A binder for this site on dihydroneopterin aldolase, from the Bacteroidota/Chlorobiota group, had to meet a chemically mixed surface: a helix bearing carboxylates, strands with polar and aromatic side chains, and a proline-rich loop interrupted by a glutamate. Nonpolar groups generally gain from being buried, whereas polar groups need partners to replace the water they lose. The starting point was a helical minibinder of 72 residues.

Target sequence: MMDRLTIQGLQYHGKHGWYDQEKIDGNHFEVDVEVHGAFRGVSQLDQVADYEAMDKEIRSIMEGRSIDLIETICEQIGECLKSKMPAGSKSLSVRVRKVPPPIETPSAYAEIQMSWEIVDG

Starting binder sequence: SEAAERFRFLLYKSILLSAIYLARDRLSPARYRALRRRASSVDTPEEVEAYFRELAEESSFLRRWYDFHFGQ

The two are predicted to dock like this:
């Protein structure tokens, strides 16, 4: 049995996308972070997720150089965060949504989710 | 808040610009450029939505996008 910590619906604007026009106009993105682990009995700040630090790390990517695919964005976010989760963390999941995707049929978003195991060093 | 209003604007603007871009092959190059120029002059979520509603009256493609994102 594992406990779950989430921060959902972080919003960013960035010049990420496959088409040149997307890189000019930018796109709206949403990011979710989910961590599974053992989080009971905590009493110190360094034992819990640092939401402000996670936002800063994700914002650095989202406001950085243009990235073509949301899959690449998601992978970079997860690789950045996986070493920075609190003690007791066992797995990390990241979801990235492009809102909306630039396809002819209207749709709410395109979303990629990736997961990492957090191993003891 | 001011930050929340700015992200609402950026979201609405992204929807509008995506719809205009996707419509480009249904437009003359001159019309496409005119739509893009006017899109640069709208500065609030309400102005973006109103402009998009205006475009929706002229194009079935833009109407489908408008209705999906702003209808109901």
């Amino acid at each position: 049995m594992m406990d779950r910590l989430t921060i959902q619906g972080l919003q960013y604007h960035g010049k990420h996308g496959w088409y040149d026009q997307e890189k000019i106009d930018g796109n709206h993105f949403e990011v979710d972070v989910e961590v599974h682990g053992a989080f009971r009995g905590v009493s110190q700040l360094d034992q819990v997720a640092d939401y402000e630090a996670m936002d800063k790390e994700i914002r650095s990517i989202m406001e950085g150089r243009s990235i073509d695919l949301i899959e690449t964005i998601c992978e970079q976010i997860g690789e950045c965060l996986k070493s920075k989760m609190p003690a007791g963390s066992k797995s990390l999941s990241v979801r990235v949504r492009k809102v909306p995707p630039p396809i002819e049929t209207p749709s709410a978003y395109a979303e990629i989710q990736m997961s990492w195991e957090i191993v003891d060093g | 808040s001011e930050a929340a209003e700015r992200f609402r604007f950026l979201l609405y603007k992204s929807i509008l610009l995506s719809a205009i871009y996707l419509a480009r092959d249904r437009l003359s190059p001159a019309r496409y450029r005119a739509l893009r120029r006017r899109a640069s002059s709208v500065d609030t979520p309400e102005e973006v939505e109103a402009y998009f509603r205006e475009l929706a009256e002229e194009s079935s493609f833009l109407r489908r996008w408008y209705d999906f994102h702003f209808g109901q």

All structures and outcomes were computed, with effects on binding inferred from the modelled interfaces rather than measured.

Initially, binder helix 1 ran from the target's strand residues Q11, Y12, H13 and H28 to its helical Q21 and D25 and its P100–A108 loop. Binder helix 2 also reached target D25, and helix 4 lay against the loop. Each mutant was compared with the parent sequence, meaning the best design up to that point. All swaps refer to binder positions.

## Mutant 1: position 21

The swap Y21R was predicted to stabilize the complex. On binder helix 1, tyrosine had packed only against target Q21. Arginine kept that contact, extended to target E22 and formed a salt bridge with target D25, so its long, positive side chain plausibly suited this acidic patch. Elsewhere, binder L11, S18 and R36 gained packing on target V99, P100 and Q21, respectively, while binder H69 eased away from P100. This mutant became the parent sequence.

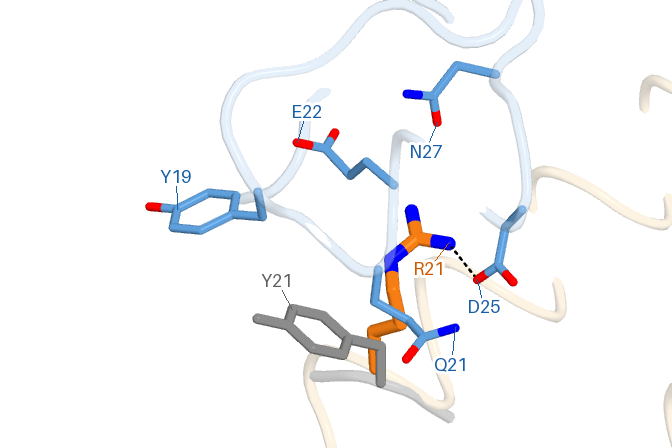
Y21R is shown with the old side chain in gray, the new one in orange, and target residues Y19, Q21, E22, D25 and N27 in blue. Here and below, any dashes link polar atoms that lie close in one sampled model; the text follows the consensus of the predictions, so the two can differ.

## Mutant 2: around the target helix

Combining L17T, R21K, R36Y and H69F sharply decreased predicted affinity. Binder K21 still paired with target D25 but no longer reached E22, and T17 lost the leucine's packing on D25. Binder Y36 replaced a salt bridge with hydrogen bonds to target Q21 and D25, while F69 packed on target P100. The new contacts apparently did not repay the losses, although no single swap could be blamed.

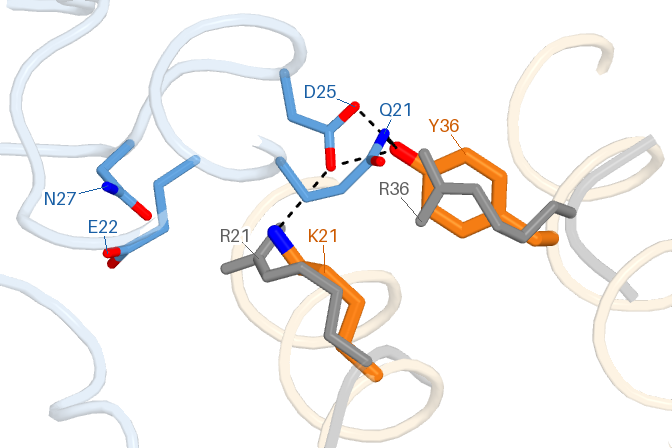
R21K and R36Y are shown beside target Q21, E22, D25 and N27.

## Mutant 3: position 25

D25K was predicted to be neutral. Neither aspartate nor lysine at this helix 1 position made a lasting contact with the target, which probably explained why reversing the charge mattered so little. The parent sequence was retained.

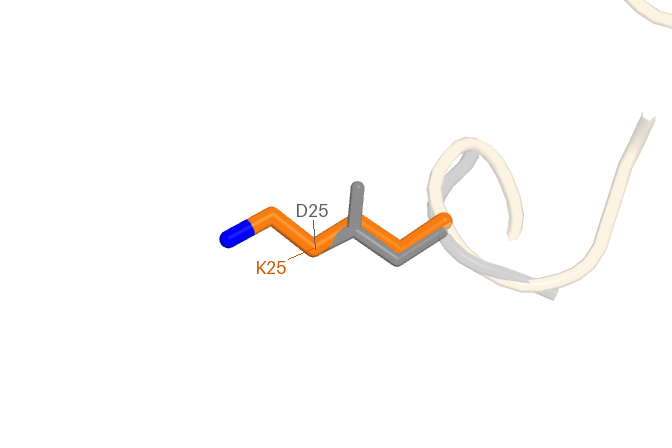
D25K is shown with no target residue near enough to be drawn.

## Mutant 4: positions 7, 11, 32 and 61

With F7L, L11Q, Y32S and F61N, the binder underperformed badly in silico. The binder's F7 had packed on target Q11 and Y12, and its F61 on target E104; their smaller replacements only grazed the surface. Binder Q11 kept target H28 but lost V99, S32 gave up a marginal contact with target Q21, and R21 switched its salt bridge from target D25 to E22. Reduced nonpolar coverage was a likely cost.

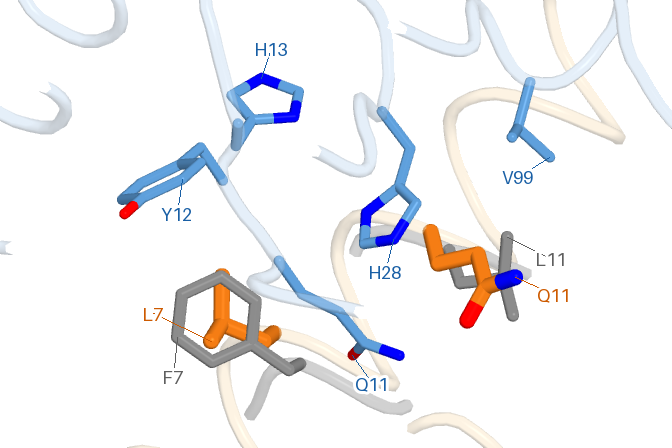
F7L and L11Q are shown with target Q11, Y12, H13, H28 and V99.

## Mutant 5: helices 1 and 4

The swaps L11S, I15M, F61K and F68Q were predicted to be strongly deleterious. No reliable binding arrangement emerged, so the new contacts could not be read. In the parent sequence, these four hydrophobic residues had covered target H28, V99, P100, E104 and P106–A108. Making three of them polar may have removed too much of the packing surface.

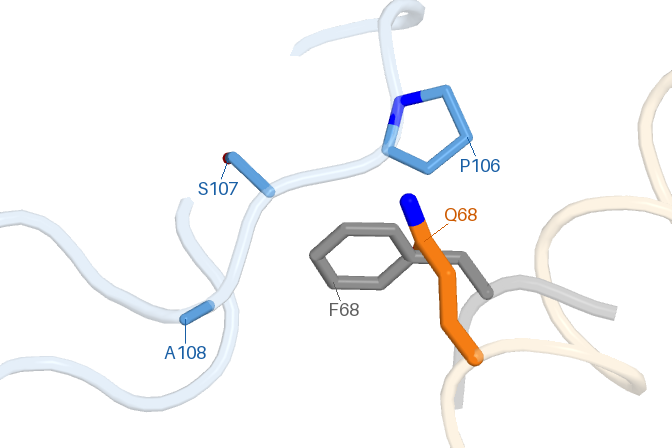
F68Q is shown near target P106, S107 and A108, with the mutant laid onto the pose of the parent sequence.

## Mutant 6: positions 11, 14, 25 and 64

Predicted affinity increased with L11R, S14A, D25K and R64E. Binder S14 had only brushed several target residues, whereas alanine, small and favorable in helices, packed on target N27. Binder R11 kept the contact with target H28, though not V99, and E64 settled against target P106, which arginine had hardly reached.

Binder K25 now formed a salt bridge with target E104. Since D25K alone had been neutral, it either needed the accompanying swaps or contributed little, and the gain could be credited only to the set. All four were carried into the new parent sequence.

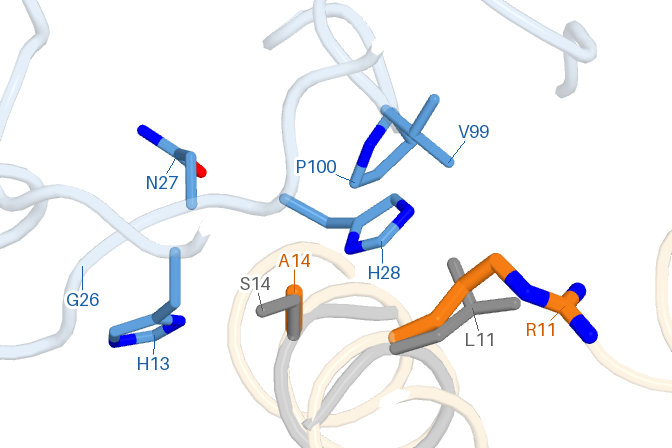
S14A and L11R are shown with target H13, G26, N27, H28, V99 and P100.

## Mutant 7: positions 7, 14, 21 and 71

The mutant carrying F7I, A14S, R21Y and G71L underperformed the parent sequence in silico. Binder I7 reached target Q11 but not Y12. Binder S14 exchanged packing on target N27 for a hydrogen bond to the H28 backbone, and L71, like the glycine before it, stayed clear of the target. Restoring tyrosine at position 21 removed the contacts with target E22 and D25, a likely cost given mutant 1. Binder S18, L22 and R36 also lost some packing.

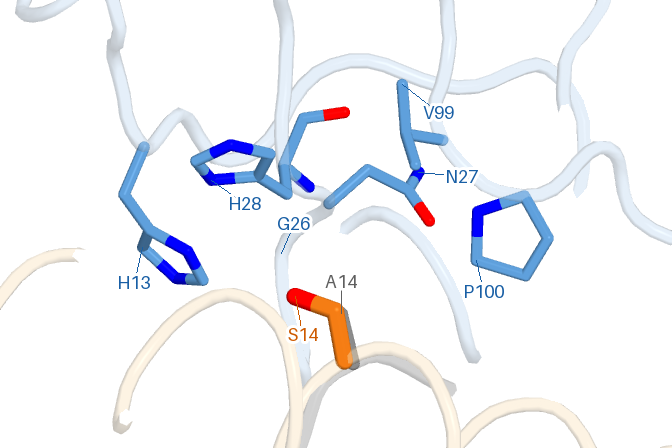
A14S is shown among target H13, G26, N27, H28, V99 and P100.

## Mutant 8: positions 7, 15, 21 and 68

Together, F7L, I15T, R21Q and F68Y were predicted to destabilize the complex. Binder Y68 hydrogen-bonded to the backbone of target A108 while still packing on P106 and S107. Binder T15 stayed on target P100, which H69 gained and S18 lost. However, binder L7 scarcely reached the target strand, and the glutamine at position 21 lost target E22 and D25. Those losses may have outweighed the added hydrogen bond.

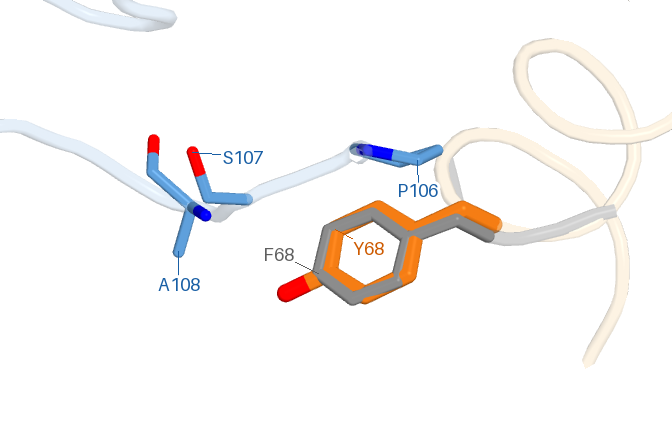
F68Y is shown beside target P106, S107 and A108.

## Mutant 9: positions 10, 11, 14 and 61

L10I, R11Q, A14F and F61A caused a large drop in predicted affinity. The mutant could not be placed on the target with confidence. The original residues had packed on target H13, H28, N27 and E104, respectively. A phenyl ring may have been too bulky for the close quarters at position 14, and alanine too short at 61, but both explanations remained conjecture.

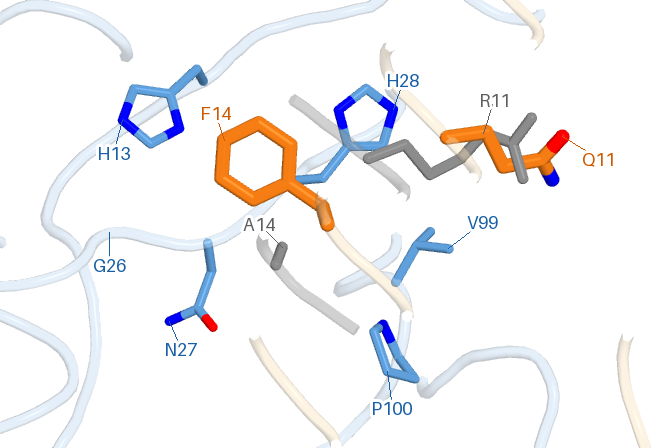
A14F and R11Q are shown with target H13, G26, N27, H28, V99 and P100.

## Mutant 10: positions 15, 25, 36 and 64

The combination of I15T, K25G, R36N and E64Y was predicted to be highly deleterious. Binder G25 and N36 lost the salt bridges to target E104 and D25, respectively, and T15 only skimmed target P100. Binder Y64 preserved packing on target P106, but L10, A14 and L22 each lost a contact. Besides removing charge pairs, the set placed a flexible glycine in helix 1, which may have loosened it.

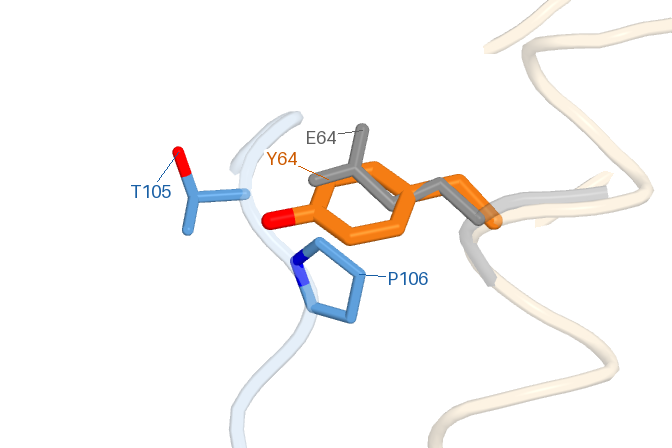
E64Y is shown next to target T105 and P106.

## Mutant 11: along helix 1

Introducing F7R, L10Y, R21K and R26Q greatly destabilized the predicted complex. Binder R7 lost target Y12, although Y10 kept the leucine's contact with target H13. Binder K21 touched only target Q21, without the salt bridge it had made in mutant 2, and Q26 lost the arginine's bridge to target E104. Weaker pairing with both acidic regions, along with the missing phenyl ring, offered a plausible explanation.

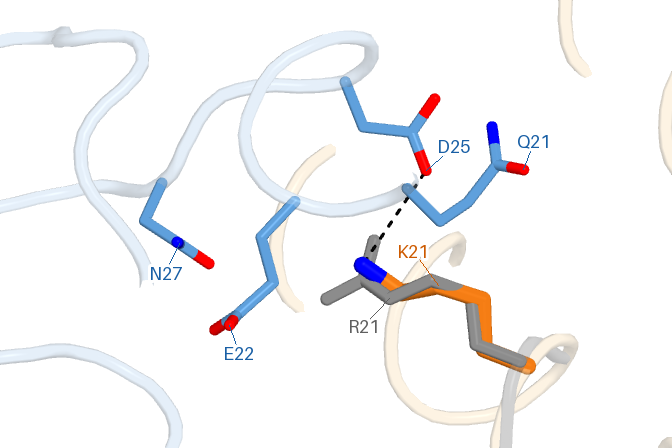
R21K is shown with target Q21, E22, D25 and N27.

## Mutant 12: positions 10, 14, 18 and 61

The binder with L10M, A14G, S18A and F61W fell far below the parent sequence in silico. Binder M10 shifted from target H13 to Q11, Y12 and H28, while G14 lost the packing on target N27. Binder A18 and W61 retained target P100 and E104, respectively. New polar contacts formed, from binder R11 to target E30 and from binder R21 to target G26 and N27, but F7, I15 and L22 lost packing. The pattern suggested that helix 1 had settled into a poorer fit.

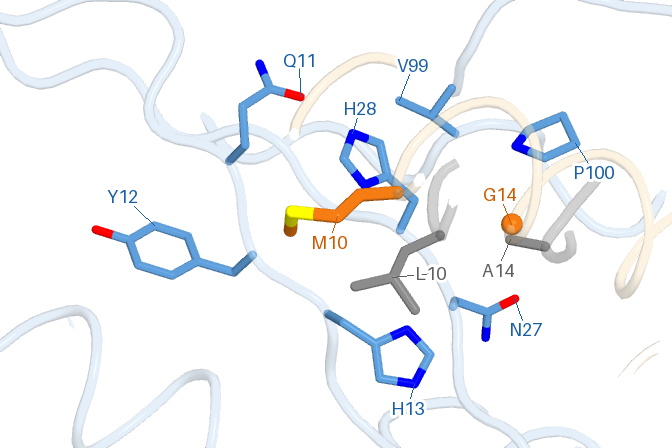
L10M and A14G are shown with target Q11, Y12, H13, N27, H28, V99 and P100.

## Mutant 13: helices 1 and 2

Predicted affinity fell steeply with L17M, L22I, Y32F and R36A. Binder I22 preserved the leucine's packing on target P102, I103 and E104, and F32 surrendered only a faint contact with target Q21. The clearer losses were at target D25, where binder M17 made only glancing contact and A36 could form no salt bridge. New links from binder R11 to target E30 and binder R21 to target N27 apparently did not compensate.

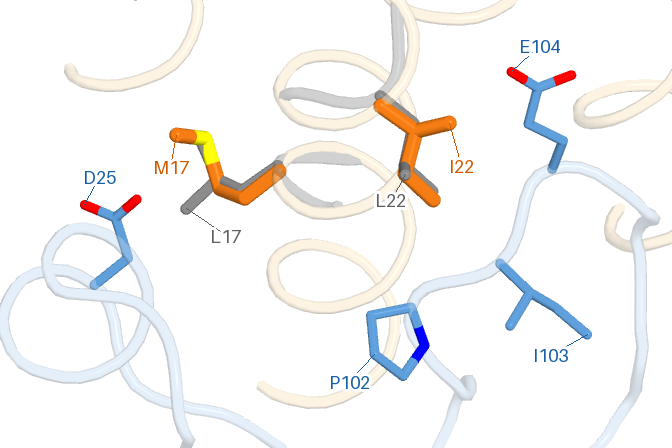
L22I and L17M are shown with target D25, P102, I103 and E104.

## Mutant 14: position 36

On its own, R36N was predicted to be deleterious. From binder helix 2, arginine had packed on target Q21 and paired with target D25; the shorter, neutral asparagine did neither. Binder I15 gained target V99, while L22 lost target E104. This isolated swap suggested that arginine's reach and charge mattered here, consistent with the poor predictions for the combinations that replaced it.

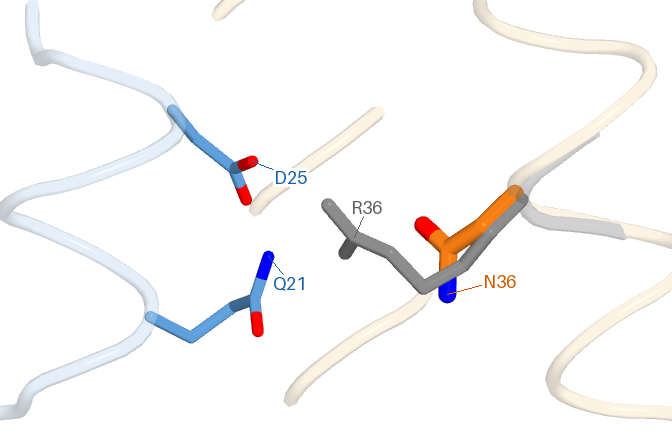
R36N is shown beside target Q21 and D25.

## Mutant 15: facing the target loop

I15N, S18Y, R26N and F61R were together predicted to destabilize the complex severely. Binder Y18 spread across target P100, P102 and I103 and hydrogen-bonded to the I103 backbone. Binder R61 gained a salt bridge to target E104 as N26 lost one, and N15 stayed on target P100.

At the strands, however, binder F7, L10 and R11 lost target Y12, H13 and H28, respectively. Binder L10 moved to target Q11, while R11 paired with target E30 but approached the like-charged R97. Added contact at the loop seemed to come at the expense of the fit elsewhere.

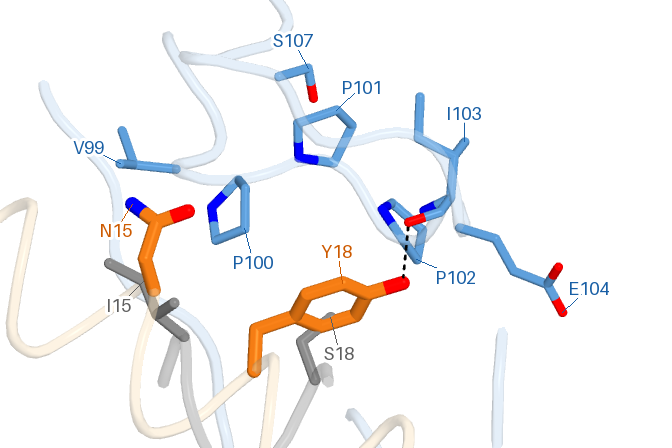
S18Y and I15N are shown along target V99, P100, P101, P102, I103, E104 and S107.

## Mutant 16: position 69

H69L decreased predicted affinity. The histidine on binder helix 4 had lain only lightly against target P100 and S107, and leucine made no persistent contact. Binder W65 gained target T105 while E64 lost target P106, hinting at a small shift of the helix, but the direct contacts explained little.

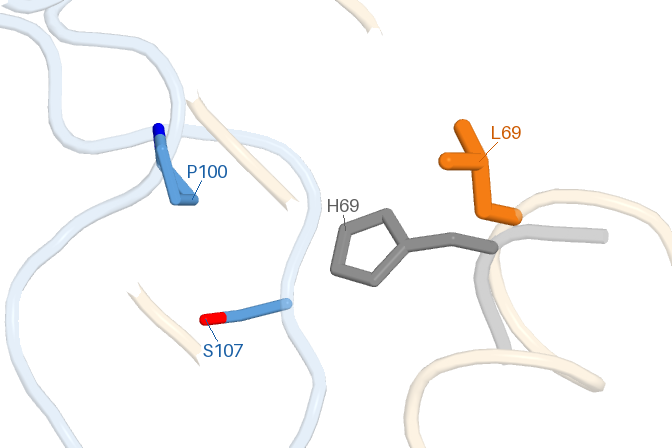
H69L is shown near target P100 and S107.

## Mutant 17: position 22

The L22R mutant underperformed in silico. Leucine on binder helix 1 had packed on target P102, I103 and E104. Arginine kept the first two but lost E104, forming no salt bridge despite the complementary charge. A compact hydrophobic side chain probably suited the proline and isoleucine surface better.

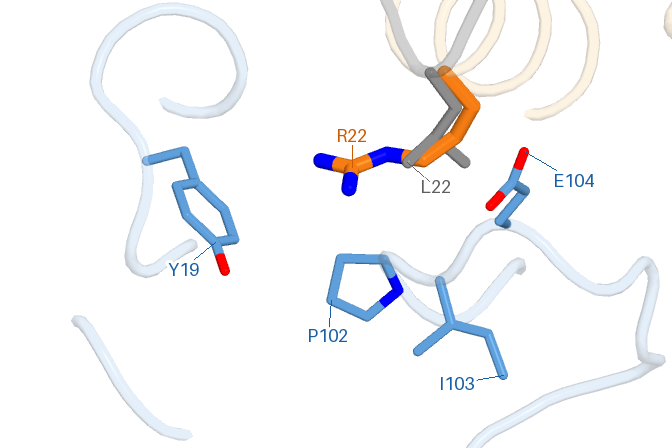
L22R is shown with target Y19, P102, I103 and E104.

## Mutant 18: position 21

With R21N, predicted affinity was essentially unchanged. Asparagine packed on target Q21 and replaced the salt bridge to target D25 with a hydrogen bond, giving up E22. Binder I15 gained target V99, and R36 lost target Q21. Positive charge therefore seemed dispensable here if a polar link to D25 remained, something the tyrosine and glutamine variants had lacked. The parent sequence kept its arginine.

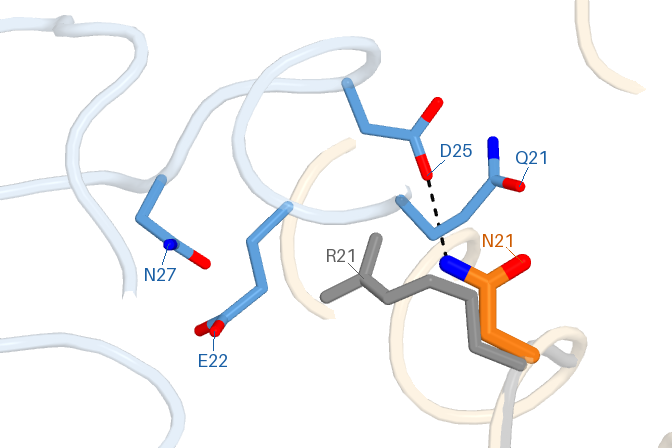
R21N is shown with target Q21, E22, D25 and N27.

## Mutant 19: position 69

The swap H69D was predicted to destabilize the complex. Aspartate lost the histidine's faint contacts with target P100 and S107 and made no others. Because nonpolar leucine had also underperformed, negative charge could not account for both results, and the contacts left the preference for histidine largely unexplained.

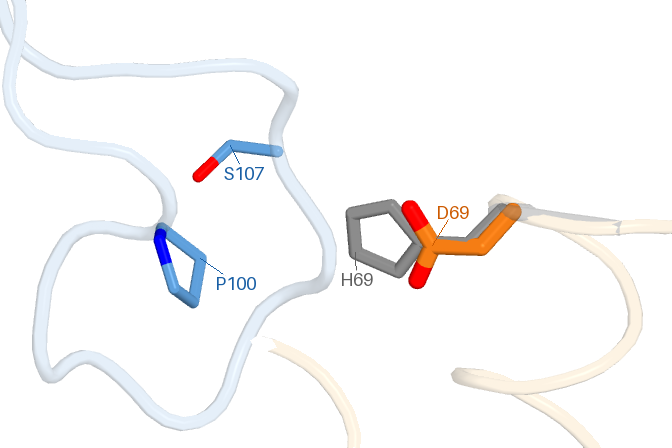
H69D is shown near target P100 and S107.

## What the target favored

The best design overall was mutant 6, carrying L11R, S14A, Y21R, D25K and R64E. It far outperformed the starting binder in silico, and its interface was predicted with confidence.

Final binder sequence: SEAAERFRFLRYKAILLSAIRLARKRLSPARYRALRRRASSVDTPEEVEAYFRELAEESSFLREWYDFHFGQ

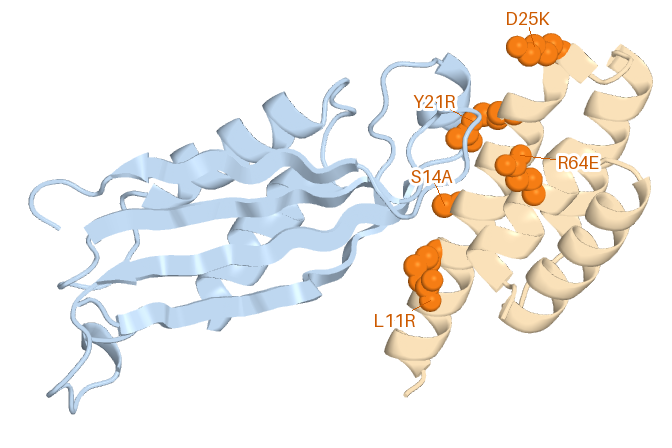
The whole final complex is shown with the target in pale blue, the binder in pale orange, and side chains that differ from the start as orange spheres.

At the target helix, the predictions favored polar partners for D25: arginine at binder position 36 and arginine or asparagine at 21, with L17 packing alongside. At the target loop, they favored hydrophobic leucine at binder position 22 and, for unclear reasons, histidine at 69. Single swaps supported the preferences at 21, 22, 36 and 69.

The remaining guidance was less certain, resting on combined swaps and modelled contacts. The target strands were covered by the binder's aromatic F7, aliphatic L10, long R11 and small A14. The loop was held by binder I15, S18, F61, E64, W65 and F68, with positive K25 and R26 pairing with target E104. W65, which also hydrogen-bonded to the E104 backbone, was never varied.

The predictions argued against shortening binder R36, putting arginine at 22, stripping several hydrophobic contacts at once, or adding glycine to helix 1 in the combinations tried. Extra hydrogen bonds and salt bridges were not enough when existing packing was lost. The favored binder kept its fit to the target's strands, helix and loop together.